# Mutating a nanobody against PncC

The target is the bacterial nicotinamide-nucleotide amidohydrolase PncC.

Target sequence: MFIKNNIKKILKKKYKIAIAESCTGGRICYELTKISGISKIFISGVIAYSNSSKIKILNVKKESLIKYGAVSKEVAIEMAKNILKITKSDYSISTTGISGPTGFSKKKPLGLVYIAISNKKITKVYKNIFKGSRINIQKKATEKSIELLVKNF

Starting nanobody, numbered sequentially rather than by an antibody scheme: QVQLAESGGGLVQAGGSLRLSCAASGRLSSLDVLGWFRQAPGKERDFVAGIDTEDGSTYYADSVKGRFTITRDNYKNTLYLQMDSLKPEDTAVYYCKGLDFDGHLSDESEVWGQGTLVTVSS

Predicted structure:
Amino acid sequence: MFIKNNIKKILKKKYKIAIAESCTGGRICYELTKISGISKIFISGVIAYSNSSKIKILNVKKESLIKYGAVSKEVAIEMAKNILKITKSDYSISTTGISGPTGFSKKKPLGLVYIAISNKKITKVYKNIFKGSRINIQKKATEKSIELLVKNF
Amino acid sequence: QVQLAESGGGLVQAGGSLRLSCAASGRLSSLDVLGWFRQAPGKERDFVAGIDTEDGSTYYADSVKGRFTITRDNYKNTLYLQMDSLKPEDTAVYYCKGLDFDGHLSDESEVWGQGTLVTVSS
């Protein structure tokens, strides 16, 4: 209900959007496609789950992956900018993060998710640390992503 | 699962050289990119150098360009960092890192060593 109402606000605007997901696993795209009429604004979603898919599909730089890791503001920015270019959309959103239960470190804790939003002029990146199970982290990251998308329309 | 262990750290005078080694318990070729990081006391871990295991491309932090050389020996299954013209600012714990491009990103595909201390005295 909350997500549906937020998405309906953006349907009235004719901006095209594209989504680049990693840790959220397609949940953002799923929530968008539940809404009747979404095809007016939603162009494409890509799930770039592995490093190789980030490189091959989203043109993420290998240098960025070794320097910063896949869960980083730098890679989130590249994912958002590159899906924007590939799809020729007006806005894009990307997610990369650690939904667990493993894969975290002192510097990159469990629940760390970077969300980037891009248009032709500016890219904003948001660092979040969500709590809960793997599924809860994924759900919270999805809700936050849609909230940020609406806020930045 | 690959495990990494660094060696070759020690005390050296400014202007001197050291060679760090990073040995793997599994095949280094199973990791797509290898690298060195360092952490000075009270500071965050910073990138030093990296190498792509497929095409051999190398990457360097600006602060070490021209002084440090990253290499890999597939037969010895070892990553090296040759450090020349060392400065006191190079004093840090040096860590070896591997990244598996085919691993699960949300579950992290990074592998780290435990570190080796390099101290450069003036």

Every structure and every effect on binding here is computed, not measured.

## Trial 1: V33→K/D52→S/L99→Y/L105→V

Problem. Do these mutations, spanning all three CDRs, make the nanobody a better binder?

Solution. No, it is predicted to be far worse. Originally, V33 touches target I66, D52 forms a salt bridge with target K62, L99 rests on target L65 and I66, and L105 meets target Y49 and S50. The variant cannot be placed reliably, and no single mutation can be blamed. The starting design remains the incumbent.

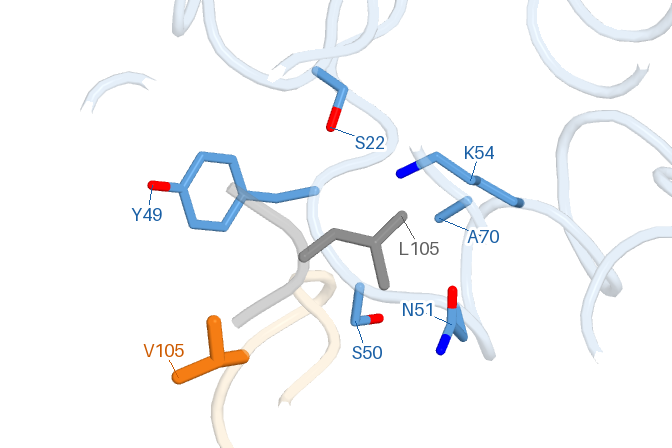
L105→V laid onto the earlier pose near target Y49 and S50, with the old side chain gray, the new one orange and target residues blue. These views use one predicted model apiece and draw its polar contacts as dashes; a bond that most other predictions lack is treated as absent in the text.

## Trial 2: L105→R

Problem. What verdict would you give L105→R, in CDR3?

Solution. Favourable: predicted binding goes up, and this becomes the incumbent. Leucine lies against target Y49 and S50, whereas arginine finds no lasting partner, so the contacts do not explain the gain.

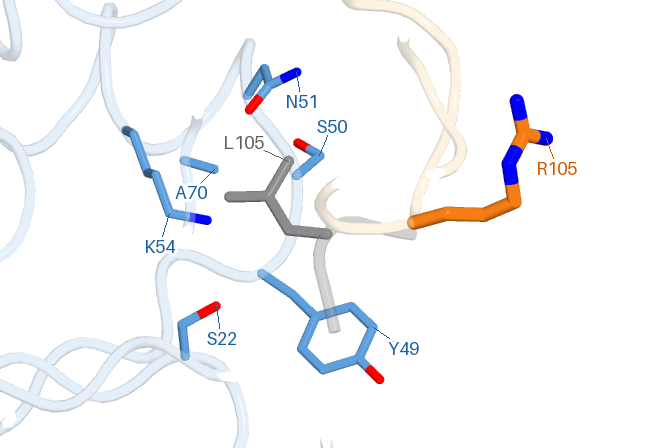
L105→R with target Y49, S50 and N51.

## Trial 3: D52→Q

Problem. Is there any binding benefit from D52→Q, in CDR2?

Solution. None. It is a large predicted liability and is dropped. Glutamine touches and hydrogen-bonds to target K62 but, being neutral, cannot keep aspartate's salt bridge. Binder E108 also leaves target G103. The negative charge probably matters here.

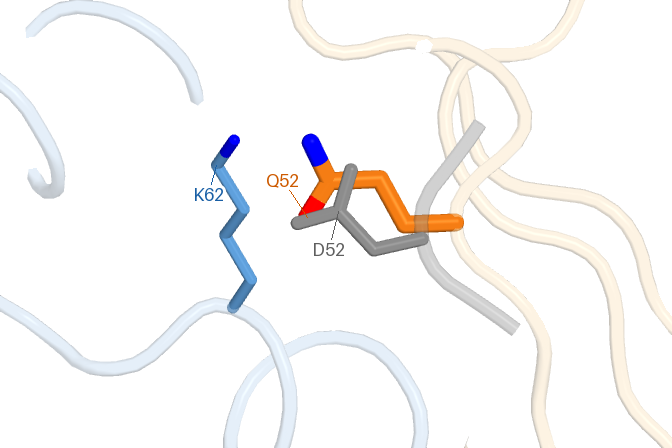
D52→Q with target K62.

## Trial 4: V33→L/F101→V

Problem. Is V33→L/F101→V harmful or helpful?

Solution. Helpful, by prediction, and both mutations join the incumbent. In CDR1, leucine keeps valine's contacts with target K62 and I66. In CDR3, V101 gives up phenylalanine's reach to target K62 and L65, but still sits against N51, S52 and I55, making a backbone hydrogen bond with S52. The smaller residue may seat the loop better, though either mutation could be responsible.

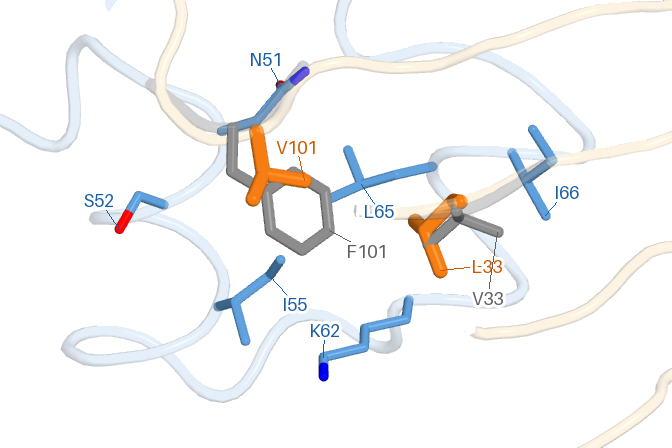
V33→L/F101→V with target N51, S52, I55, K62 and I66.

## Trial 5: L33→D/K97→R

Problem. Does L33→D/K97→R make a better binder?

Solution. No, the prediction is far worse, so the incumbent stays. L33 and CDR3's K97 both lean on target I66, and K97 hydrogen-bonds to its backbone. The variant has no dependable pose. A carboxylate beside that hydrophobic residue may be costly, or arginine may fit poorly.

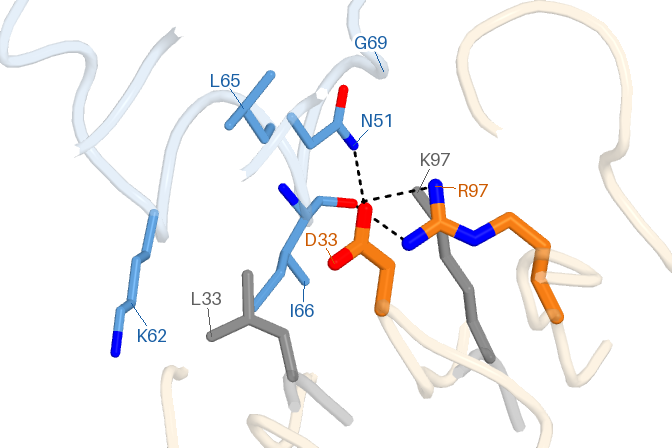
L33→D/K97→R with target K62, L65 and I66.

## Trial 6: L33→M/V101→T/S106→A/E110→R

Problem. What verdict would you give these CDR1 and CDR3 mutations?

Solution. Unfavourable: modelled binding drops sharply, and none is kept. Binder S106 has no stable contact and E110 only grazes target G69, whereas L33 and V101 press on target I66 and I55, respectively. Disturbing that nonpolar packing is a plausible cause, but the variant's placement is too uncertain to tell.

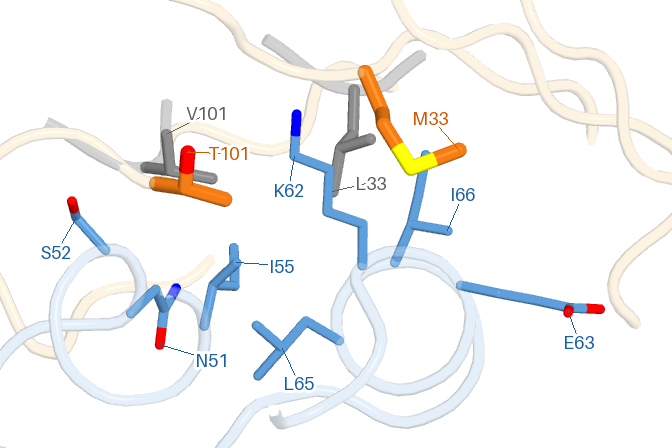
L33→M/V101→T with target S52, I55, K62 and I66.

## Trial 7: L33→Y/G35→Y/S106→I/E108→D

Problem. Does this set bring any binding benefit?

Solution. None. It is a severe predicted liability, and the incumbent stands. Before mutation, S106 has no regular partner, E108 skims target T102, and CDR1's L33 and G35 lie by target I66. Two tyrosines might crowd that spot, although no trustworthy pose emerges to show it.

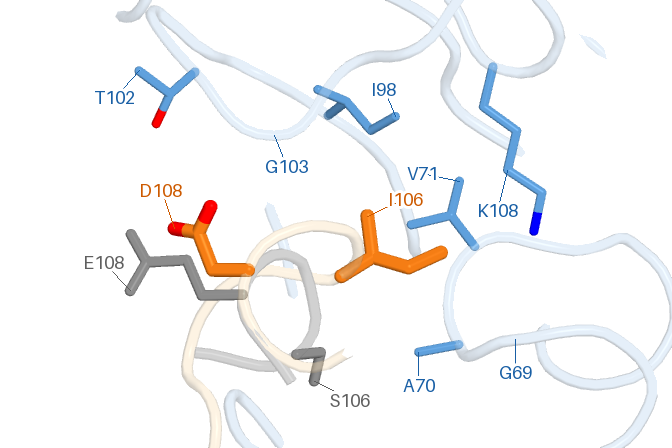
S106→I/E108→D laid onto the earlier pose, with target A70, V71, T102 and G103.

## Trial 8: L99→Y

Problem. Is L99→Y, in CDR3, harmful or helpful?

Solution. Harmful, as modelled, so leucine stays. Tyrosine keeps contact with target L65, reaches G69 and hydrogen-bonds to the A70 backbone, but loses I66. The added bond apparently does not repay the lost hydrophobic packing.

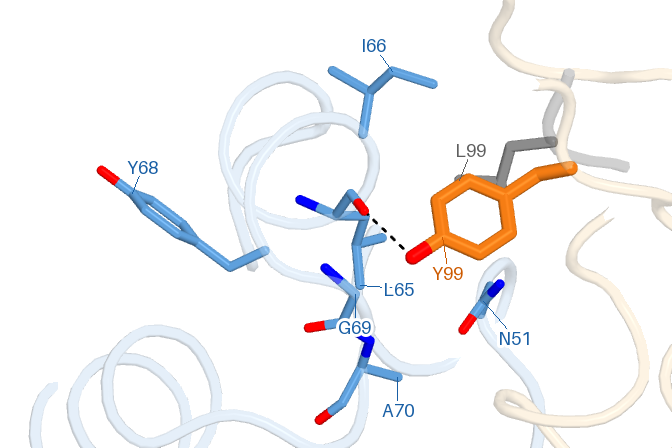
L99→Y with target L65, I66, G69 and A70.

## Trial 9: D102→Y

Problem. Does D102→Y, in CDR3, improve the binder?

Solution. No, predicted binding is about the same, and the incumbent stays. Tyrosine settles against target S52, which aspartate only brushes, but covering such a small polar residue seems to add little.

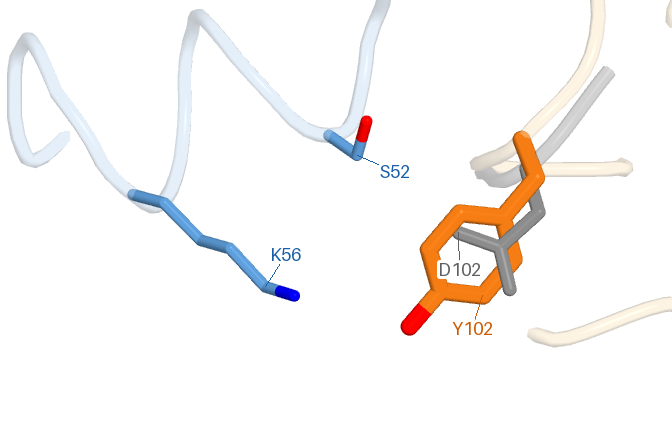
D102→Y with target S52 and K56.

## Trial 10: L99→Q

Problem. What verdict would you give L99→Q?

Solution. Unfavourable: computed binding goes down, and leucine is retained. Glutamine abandons target L65 and I66 and scarcely reaches N51 and G69. Binder L33, K97 and V101 lose some packing too, though F47, Y59 and D107 gain contacts. A polar amide seems a poor match for this hydrophobic patch.

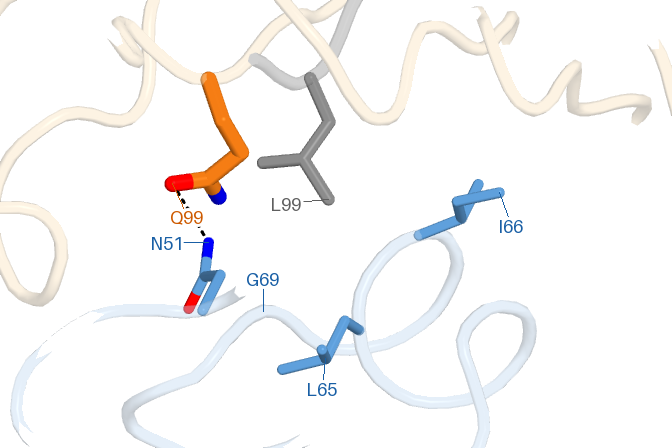
L99→Q with target N51, L65, I66 and G69.

## Trial 11: G103→N/S106→L

Problem. Is there any binding benefit from G103→N/S106→L, in CDR3?

Solution. Neither benefit nor harm is predicted, and the pair is not kept. Binder position 103 loses a faint contact with target S50, while L106 gains faint ones with target A70 and V71. Both positions appear peripheral in this design.

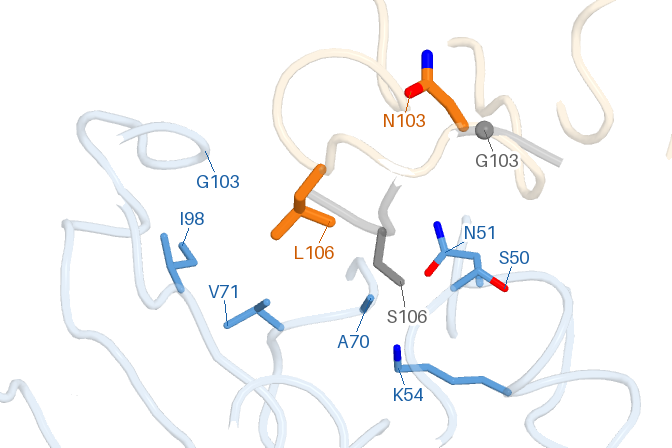
G103→N/S106→L with target S50, A70 and V71.

## Trial 12: K97→W

Problem. Is K97→W harmful or helpful?

Solution. Harmful, the prediction says, so lysine stays. Tryptophan still touches target I66 but loses the hydrogen bond to its backbone. The pose shifts: despite some new contacts, binder L99 leaves target L65 and I66, and framework F37 leaves target K67. The rigid ring probably cannot fit where slender lysine does.

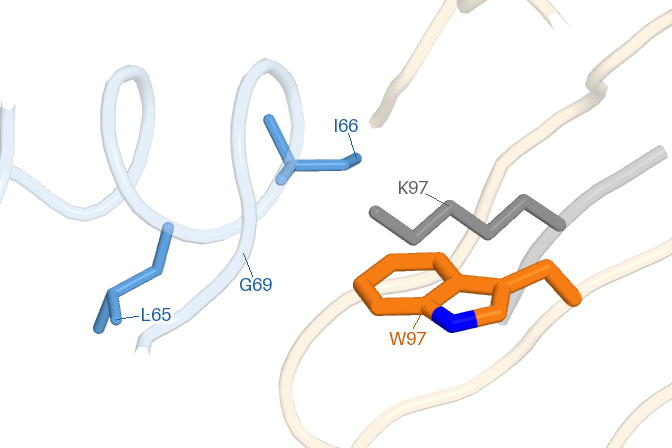
K97→W with target L65, I66 and G69.

## Trial 13: L99→I/H104→P

Problem. Does L99→I/H104→P, in CDR3, make a better binder?

Solution. Yes, it is predicted to, and it becomes the incumbent. Isoleucine preserves the packing on target L65 and I66, and proline grazes target Y49 where histidine has no stable contact. Binder R105 and E108 gain hydrogen bonds to target T102. Proline may stiffen the loop usefully, but neither mutation is tested alone.

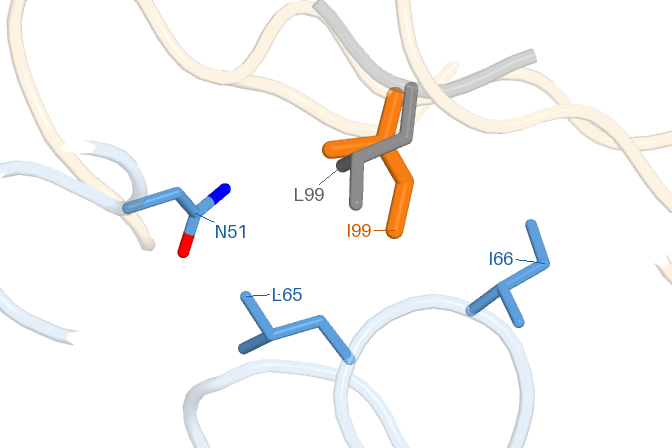
L99→I with target N51, L65 and I66.

## Trial 14: D107→E

Problem. What verdict would you give D107→E, in CDR3?

Solution. Neutral: modelled binding is flat, and the incumbent holds. Aspartate lightly touches several target residues, including V71, I98 and G103, while the longer glutamate rests on G103 alone. With charge unchanged, this looks like an even trade.

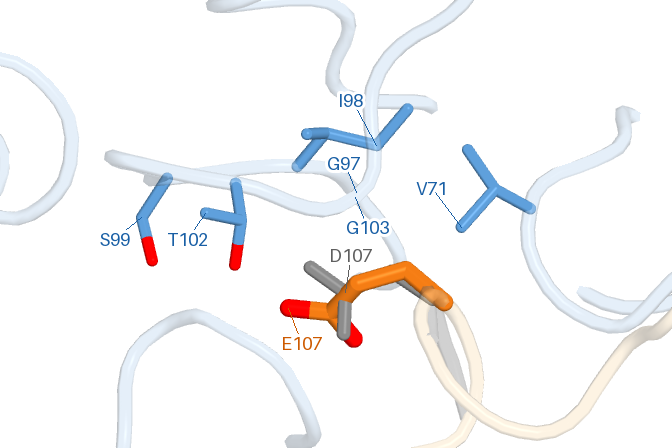
D107→E with target V71, I98, T102 and G103.

## Trial 15: K97→S/V101→A

Problem. Does K97→S/V101→A offer any binding benefit?

Solution. None. It is a major predicted liability and is discarded. Serine loses lysine's packing and hydrogen bond at target I66. Alanine keeps the backbone bond with target S52 but lets go of N51 and I55. Binder I99 also loses target I66. Both replacements may be too short, and new contacts from binder Y59 and E110 do not compensate.

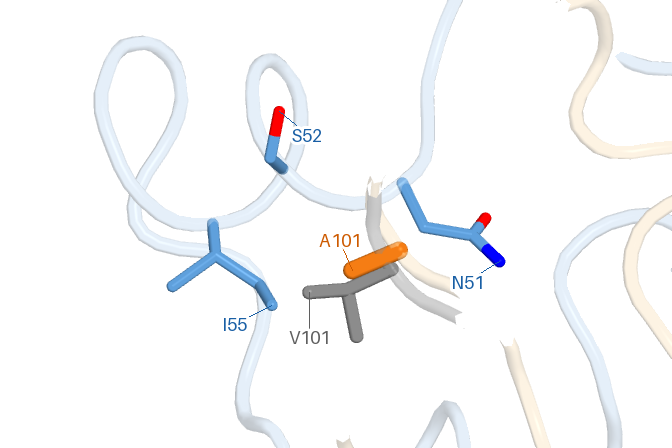
V101→A with target N51, S52 and I55.

## Trial 16: D102→Y/G103→Y/D107→E/E108→D

Problem. Are these CDR3 mutations harmful or helpful?

Solution. Helpful, as computed, and all are kept. Y102 lies against target S52 and K56, hydrogen-bonding to K56, and E107 rests on target G103. Y103, like glycine before it, only skims target S50, while D108 loses glutamate's hydrogen bond to target T102. D102→Y and D107→E are each neutral alone in earlier trials, so the gain may come from the other mutations or from the combination.

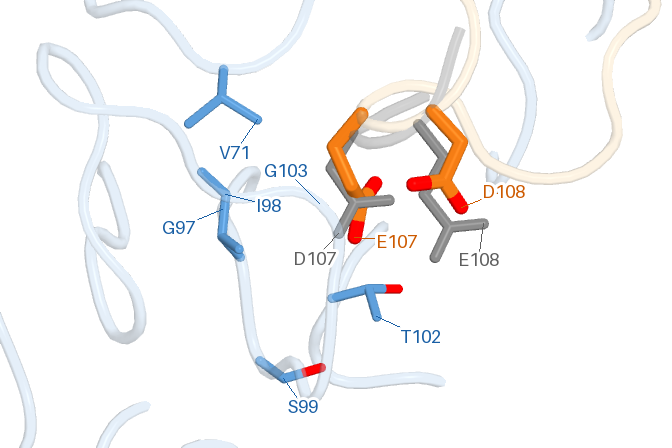
D107→E/E108→D with target I98, T102 and G103.

## What this target wants

The trial 16 design is the overall best, predicted to bind far better than the start.

Final sequence: QVQLAESGGGLVQAGGSLRLSCAASGRLSSLDLLGWFRQAPGKERDFVAGIDTEDGSTYYADSVKGRFTITRDNYKNTLYLQMDSLKPEDTAVYYCKGIDVYYPRSEDSEVWGQGTLVTVSS

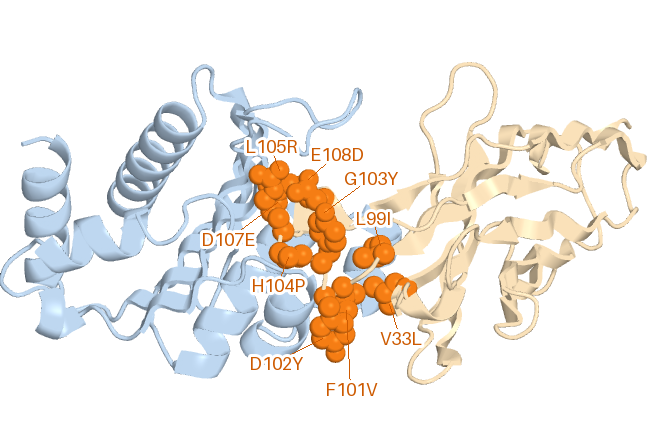
The final complex, with the target pale blue, the binder pale orange and side chains that differ from the start as orange spheres.

The predictions favour a binder that surrounds target I66. Aliphatic residues suit this patch: leucine or valine at binder position 33, and isoleucine or leucine at 99. Lysine at 97 adds a hydrogen bond to the I66 backbone, while binder F37, F47 and Y59 supply aromatic packing around target I66 and K67.

They also favour aspartate at binder position 52, opposite target K62, and a hydrophobic residue such as valine at 101, against target N51, S52 and I55. In the final model, binder Y102, R105 and S106 extend the interface with hydrogen bonds, though the worth of each bond is uncertain.

The predictions argue against neutralising binder position 52, putting tyrosine or glutamine at 99, or replacing K97. Charged or larger residues at 33, and threonine or alanine at 101, appear only in losing combinations, so the case against them is less direct.